Fitting a minibinder to an S4 domain protein

A tryptophan sits on a strand of the target, with a histidine, several charged side chains and a proline-rich stretch nearby. This is our site on an RNA-binding S4 domain-containing protein from Actinomycetes, and its partner is a helical minibinder of 87 residues. Every structure and binding verdict here comes from computation, with no experiment behind it.

Target sequence: MTAPAEADSAPVRIDVWVWAVRLVKTRTLAGEACKAGHVKLNGQAVKPSQTVVPGDRVRVWVEHREHDVEVVRTIRKRVGAAVAATCYIDHSPPPPPKEILLSMPRRDRGTGRPTKKERREIDRLQGRR

Starting binder: QLSALLREIAERARRDVPIALEKAAKGEITDAVRNRASDASWDLPYLEMMLKMAMEAGVELSEEDRELFEEVKRFEKEIYERVFANQ

In silico complex, binder last:
Amino acid sequence: MTAPAEADSAPVRIDVWVWAVRLVKTRTLAGEACKAGHVKLNGQAVKPSQTVVPGDRVRVWVEHREHDVEVVRTIRKRVGAAVAATCYIDHSPPPPPKEILLSMPRRDRGTGRPTKKERREIDRLQGRR
Amino acid sequence: QLSALLREIAERARRDVPIALEKAAKGEITDAVRNRASDASWDLPYLEMMLKMAMEAGVELSEEDRELFEEVKRFEKEIYERVFANQ
Repeated sequence: MTAPAEADSAPVRIDVWVWAVRLVKTRTLAGEACKAGHVKLNGQAVKPSQTVVPGDRVRVWVEHREHDVEVVRTIRKRVGAAVAATCYIDHSPPPPPKEILLSMPRRDRGTGRPTKKERREIDRLQGRR
Repeated sequence: QLSALLREIAERARRDVPIALEKAAKGEITDAVRNRASDASWDLPYLEMMLKMAMEAGVELSEEDRELFEEVKRFEKEIYERVFANQ
């Protein structure tokens, strides 16, 4: 374990910290994730002003990725990727295996192919609208 | 199973979101209400990831699946507007 862990133990705002350790690209996105209920601290939805300390557990959804980390160092300045990795223990889940998709229920046999309307709706669901 | 997951998530939202919205309308936005709302909204990014994977694999969504997904999106929008946007 690195020596900075004890020096970097003061409480830091969770929206600052997730940005500082590079889990979220910008301070604005970090604040928005907190306000949207997409950040949890020790299993609880956070207020933007809440702080983290070493040992806390943080979950974040951003850009279709779930991060699940245990805080080691509480830094407030954004650092490079190698240093950021030392600031937390990564428990993030892997993406679901493709085998889940292979067992999906089928439509009725007579329905056939998606229409252009259905295809446009799928595109909309992916957030392009 | 995406369809089974969609049904489970929609059932949780139908149970939990109206309770959170009712309490929010009464000005009772406690930590418990925020936690219930957060749990209900947590599933949408996961469903969007799963939908992307299904589209890439060529899997066709049933009409029921599309309707369930839209229902979950409506609940998430209401939760954001009435619970989280006021924080």

Each step mutates the current lead, the best design so far. Mutated residues always belong to the binder, and the residues they contact belong to the target.

Step 1. What do N35Q, S41G and P45G do to the binder's second helix? Asn35 hydrogen-bonds to the target's Gln44 and Ala45 backbone, Ser41 grazes Ala36 through His38, and Pro45 rests on His38 and Trp61.

Prediction: The modelled interaction gets weaker, and no reliable pose emerges. Two flexible glycines may loosen the helix, while the longer glutamine may misplace its hydrogen bonds.

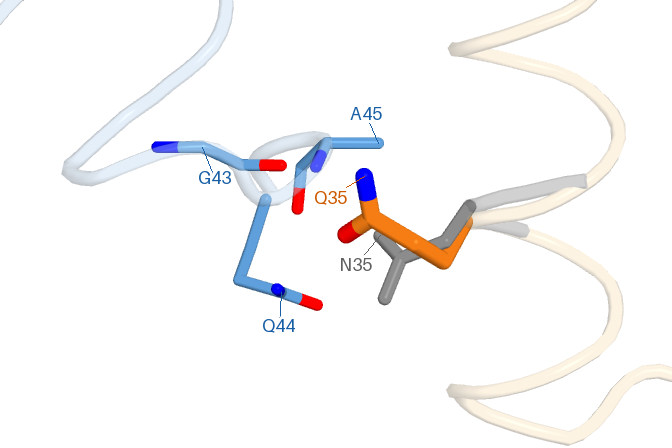
N35Q beside target Gln44 and Ala45, with the old side chain gray, the new one orange and target residues blue. Each close-up shows one of several predicted models, with close polar atoms joined by dashes; the text follows the consensus of the predictions, so the two can differ.

Step 2. How about W42M with E60Y? Trp42 spreads across the target's His38, Val39, Lys40, Arg59, Val60, Trp61 and Glu66. Glu60 touches Arg107 but lies near the like-charged Glu118.

Prediction: This is a predicted loss, with the binder's placement uncertain. Slender methionine probably cannot cover this broad patch as a ring does.

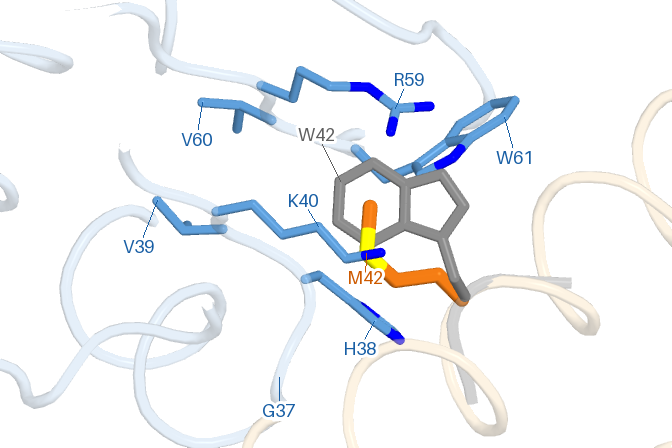
W42M among target His38, Lys40, Arg59 and Trp61.

Step 3. What if S3F accompanies W42D? Ser3 has no lasting target contact, while Trp42 covers the patch around His38 and Trp61.

Prediction: The pair is expected to reduce affinity. No dependable complex forms, plausibly because aspartate removes the ring and brings a negative charge near target Glu66.

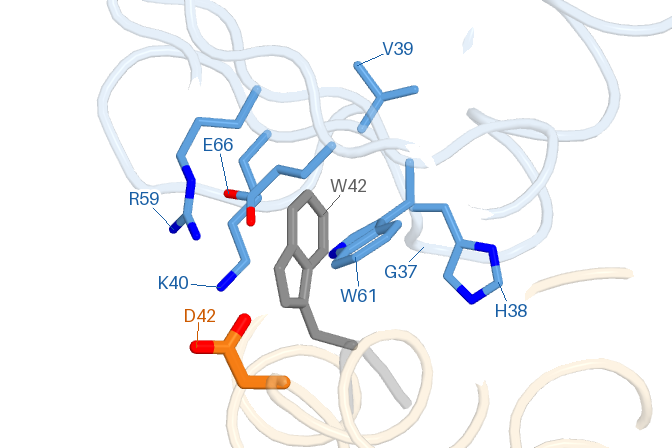
W42D with target His38, Trp61 and Glu66.

Step 4. What follows from D39T, E70D and F84M? Asp39 and Glu70 form salt bridges with target Lys40 and Arg124, respectively, and Phe84 lies against Lys35, Ala36 and Gly37.

Prediction: Predicted binding is reduced, and the new contacts are unresolved. Neutral threonine cannot keep the salt bridge to Lys40, which may contribute.

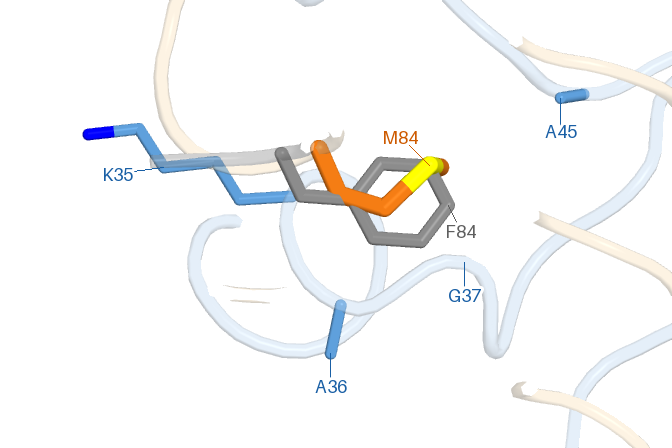
F84M near target Lys35, Ala36 and Gly37.

Step 5. How do S38G, F69L and E70G fare? Ser38 hydrogen-bonds to the target's Gly37 backbone and touches Ala45. Phe69 and Glu70 both meet Leu125, and Glu70 pairs with Arg124.

Prediction: The set is computed to be unfavorable, leaving no trustworthy pose. The glycines can supply neither the side-chain hydrogen bond nor the salt bridge, and may also destabilize their helices.

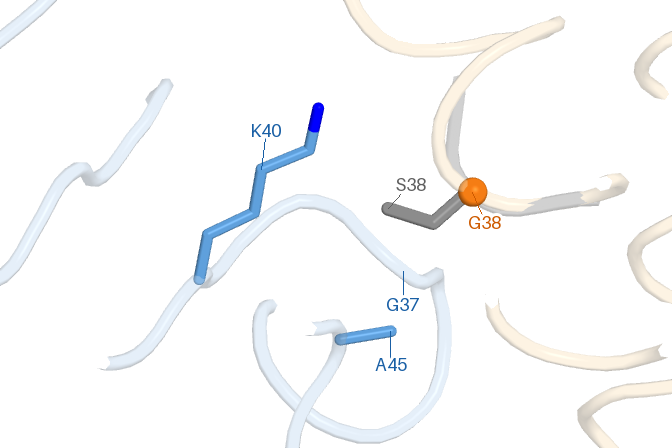
S38G beside target Gly37, Lys40 and Ala45.

Step 6. What about Q1G and S3P, at the binder's N-terminus? Gln1 only brushes target Ile100, Ser103 and Met104, and Ser3 has no regular partner.

Prediction: Predicted binding is improved, and this becomes the current lead. Gly1 stays clear of the target, while Pro3 settles against Ile100 and Met104, where its nonpolar ring probably suits the greasy surface. The pose shifts, bringing binder Met50 onto target Leu101. Meanwhile, binder Leu2 leaves Met104, and Arg34 and Asn35 lose their hydrogen bonds to target Val46 and Gln44.

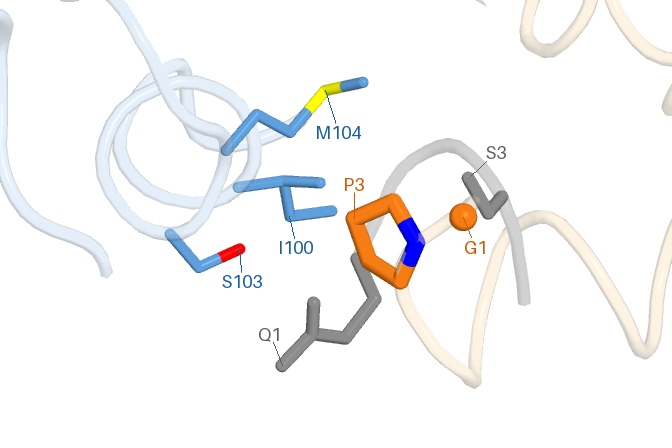
Q1G and S3P with target Ile100, Ser103 and Met104.

Step 7. What do two lysines, R34K and A40K, bring? Arg34 now lies against the target's similarly charged Lys47, and Ala40 makes no consistent contact.

Prediction: The modelled interaction gets much weaker, with no credible pose. Extra positive charge may be unwelcome on a helix facing target Lys40 and Lys47.

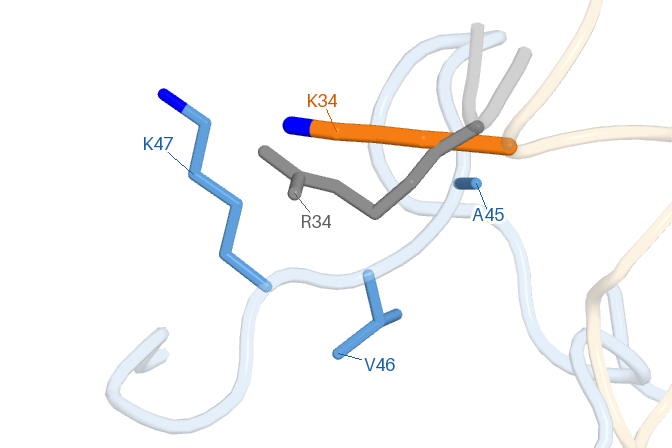
R34K near target Ala45, Val46 and Lys47.

Step 8. Where do D31A, A40Q and Q87V take the design? Asp31 skims target Lys47, Gln87 skims Pro48, and Ala40 has no steady partner.

Prediction: They are expected to reduce affinity. None of the new side chains holds a contact. In a shifted pose, binder Pro3 leaves target Ile100 and binder Met50 leaves Leu101, but other contacts form, so the cause is unclear.

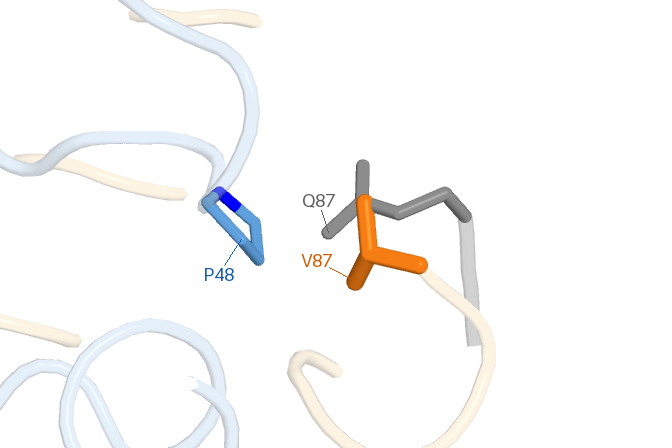
Q87V beside target Pro48.

Step 9. What happens with W42D, P45V and A54Y? Trp42 covers its patch and makes a backbone hydrogen bond to target Trp61. Pro45 also touches Trp61, and Ala54 meets Met104.

Prediction: The predicted loss is large, and the binder cannot be placed reliably. Trading the ring for aspartate is again a suspect, though the bulkier residues at 45 and 54 may add to it.

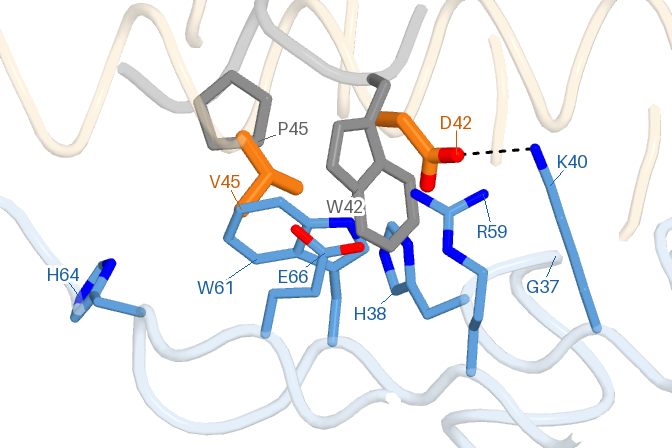
W42D and P45V with target His38, Trp61, His64 and Glu66.

Step 10. And W42F, P45A and V59I? Trp42 and Pro45 share target Trp61, while Val59, in a binder loop, touches Met104.

Prediction: The trio is computed to be favorable and is carried forward. Phe42 contacts target His38, Lys40, Arg59, Val60, Trp61 and Glu66, Ala45 keeps Trp61, and Ile59 reaches both Leu101 and Met104. As the pose shifts, binder Arg34 regains its bond to the Val46 backbone and Asn35 bonds to target Lys40. A smaller ring seems sufficient, and replacing proline may steady the helix, but no single mutation can claim the credit.

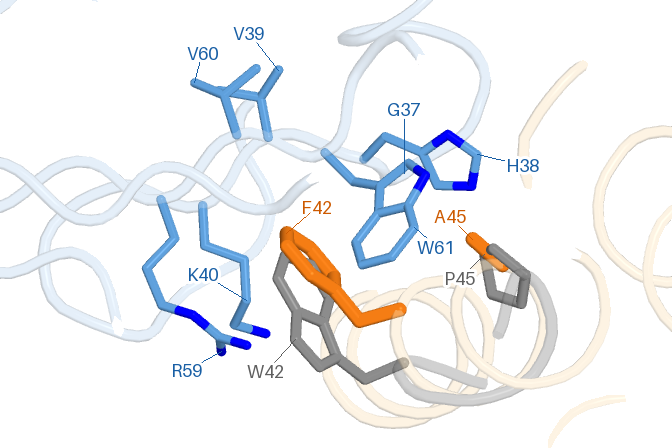
W42F and P45A with target His38, Lys40, Arg59 and Trp61.

Step 11. What about two leucines, F42L and A54L? Phe42 spans the patch around target Trp61, whereas Ala54 just reaches Leu101.

Prediction: Predicted binding is reduced. Leu54 rests on Leu101 and Met104, but Leu42 retains only His38 and Trp61, and binder Tyr80 leaves target Ala36. The lost coverage apparently outweighs the added packing.

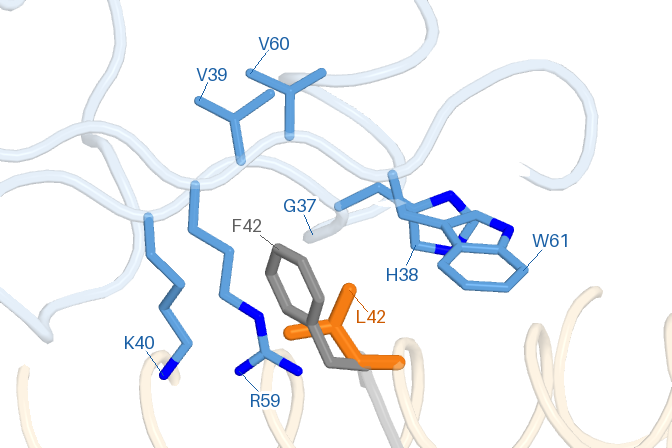
F42L among target His38, Lys40, Val60 and Trp61.

Step 12. How do E11A, R34K and F42E play out? Glu11 has no stable target contact, Arg34 bonds to the Val46 backbone, and Phe42 occupies the central patch.

Prediction: They are computed to be strongly unfavorable, and no convincing pose is found. Glutamate probably shares aspartate's problems at 42, and lysine may not reproduce arginine's hydrogen bond.

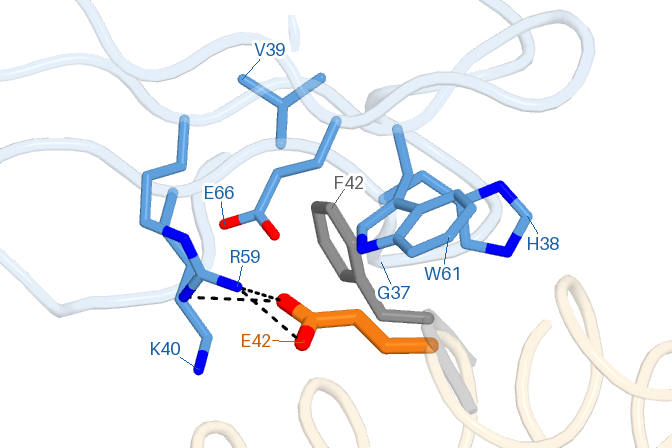
F42E with target His38, Arg59, Trp61 and Glu66.

Step 13. What comes of G1L, F42V and M53F? Gly1 is free of steady contacts, Phe42 covers the central patch, and Met53 leans on target Lys98.

Prediction: The modelled interaction weakens. Leu1 finds no partner, Val42 reaches only His38 and Trp61, and Phe53 merely grazes Leu101. Like leucine, valine seems too small for the patch.

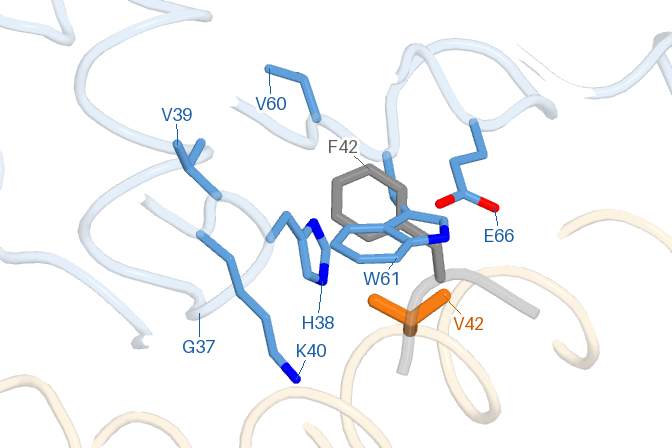
F42V among target His38, Lys40, Trp61 and Glu66.

Step 14. What do G58D and F84M do? Gly58 sits in a loop without a regular partner, and Phe84 lies on target Lys35, Ala36 and Gly37.

Prediction: Predicted binding is essentially unchanged, so the current lead stays. Asp58 only brushes target Arg106, Arg107 and Arg109. Met84 keeps Ala36 and Gly37, suggesting that this position can manage without a ring.

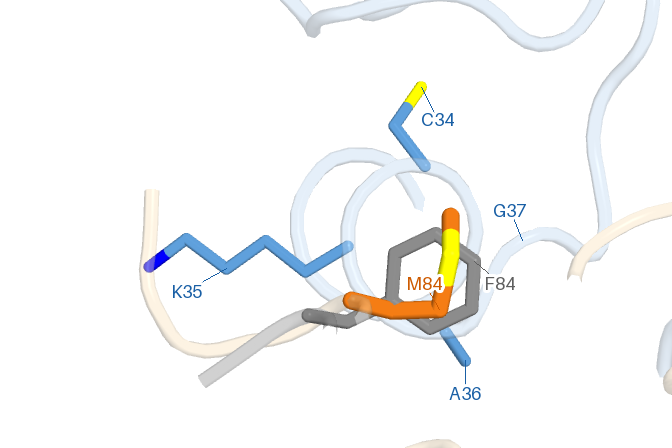
F84M beside target Cys34, Lys35, Ala36 and Gly37.

Step 15. What if S38T adds a methyl group and F42Y a hydroxyl? Ser38 bonds to the target's Gly37 backbone and nestles against Gly37 and Ala45, one helical turn from Phe42 on its patch.

Prediction: The pair is expected to reduce affinity sharply, and the pose becomes uncertain. Threonine may crowd a tight spot, or tyrosine may bury its hydroxyl without a partner. This step cannot separate the two.

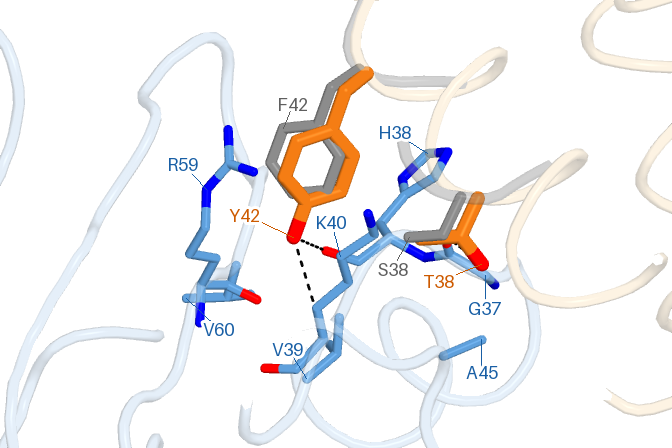
F42Y and S38T with target Gly37, His38, Lys40 and Ala45.

Step 16. How about D31N, D39G and Y46R? Asp31 and Asp39 form salt bridges with target Lys47 and Lys40, respectively, and Tyr46 lies against Trp61 and Pro96.

Prediction: A large predicted loss follows, without a dependable pose. Removing two acids and adding arginine probably works against this lysine-bearing surface, and an aromatic contact is sacrificed too.

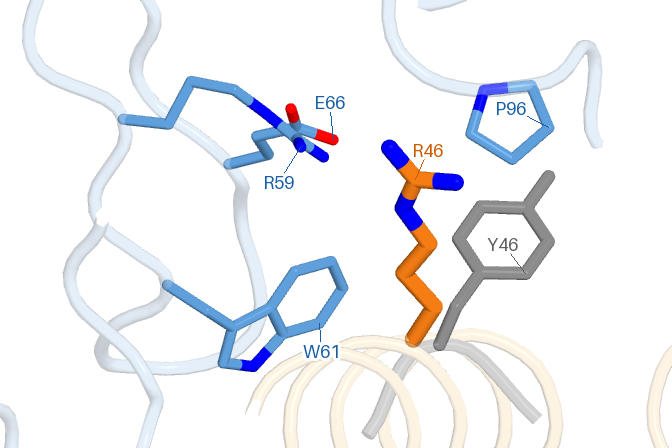
Y46R near target Arg59, Trp61, Glu66 and Pro96.

Step 17. What is the effect of S41A and Y80S? Ser41 lightly touches target Ala36, Gly37 and His38, and Tyr80 rests on Ala36.

Prediction: The modelled interaction gets stronger, and both mutations join the current lead. Ala41 sits against Gly37 and makes a backbone hydrogen bond to His38, while Ser80 bonds to the Lys35 backbone. Binder Asn35 switches from target Lys40 back to Gln44. Smaller side chains may let the helices fit this stretch more closely.

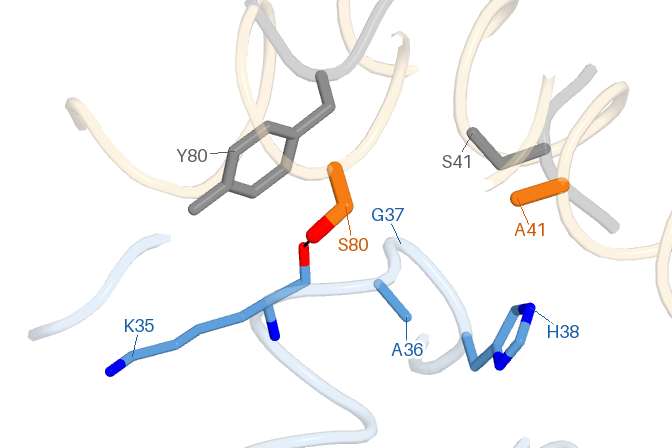
S41A and Y80S with target Lys35, Ala36, Gly37 and His38.

Step 18. What happens with S38K and A54N? Ser38 still bonds to the target's Gly37 backbone and touches Ala45, and Ala54 contacts Met104.

Prediction: Predicted binding is greatly reduced, with no reliable placement. Lysine is probably too long for serine's niche and adds charge near target Lys40, while polar asparagine may suit Met104 poorly.

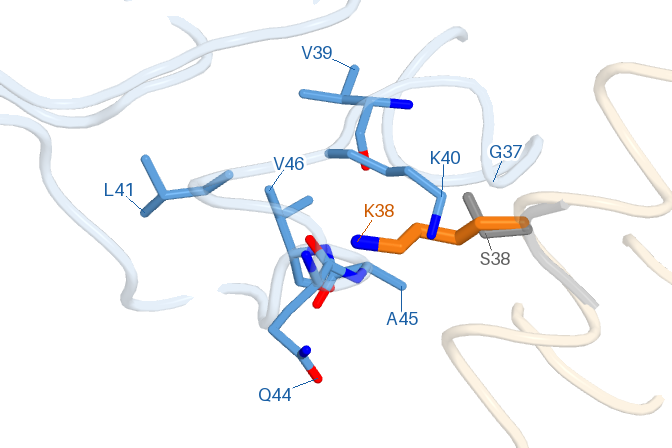
S38K among target Gly37, Lys40, Gln44 and Ala45.

The best design overall is the one from step 17, with predicted binding far better than at the start. It carries Q1G, S3P, S41A, W42F, P45A, V59I and Y80S.

Final binder: GLPALLREIAERARRDVPIALEKAAKGEITDAVRNRASDAAFDLAYLEMMLKMAMEAGIELSEEDRELFEEVKRFEKEISERVFANQ

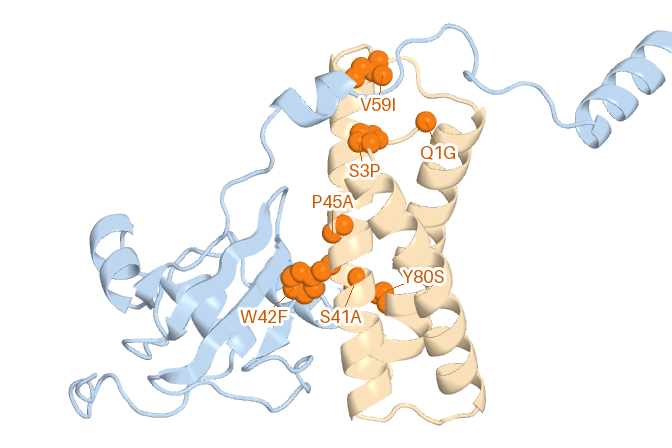
The whole final complex, with the target pale blue, the binder pale orange and side chains that differ from the start as orange spheres.

So what does this target want? Because the mutations come in groups, preferences at single positions are inferences. At the center, the predictions favor phenylalanine or tryptophan at binder position 42, covering the target's His38, Lys40, Arg59 and Trp61, with binder Ala45, Tyr46 and Met49 also gathered around Trp61. Along target Lys35 through His38, they favor small residues, namely the binder's Ser38, Ala41 and Ser80, plus phenylalanine or methionine at 84.

On one flank, the predictions favor polar partners: binder Asp31 and Asp39 for target Lys47 and Lys40, and binder Arg34 and Asn35 for hydrogen bonds along target Gln44 through Val46. On the other, they favor nonpolar side chains at binder positions 3, 50, 53, 54 and 59, facing target Pro96, Ile100, Leu101 and Met104. They disfavor designs that put an aliphatic or acidic residue at 42, replace Ser38, or make the second helix more positive. Even tyrosine at 42 deserves caution, although it appears only alongside a change at 38.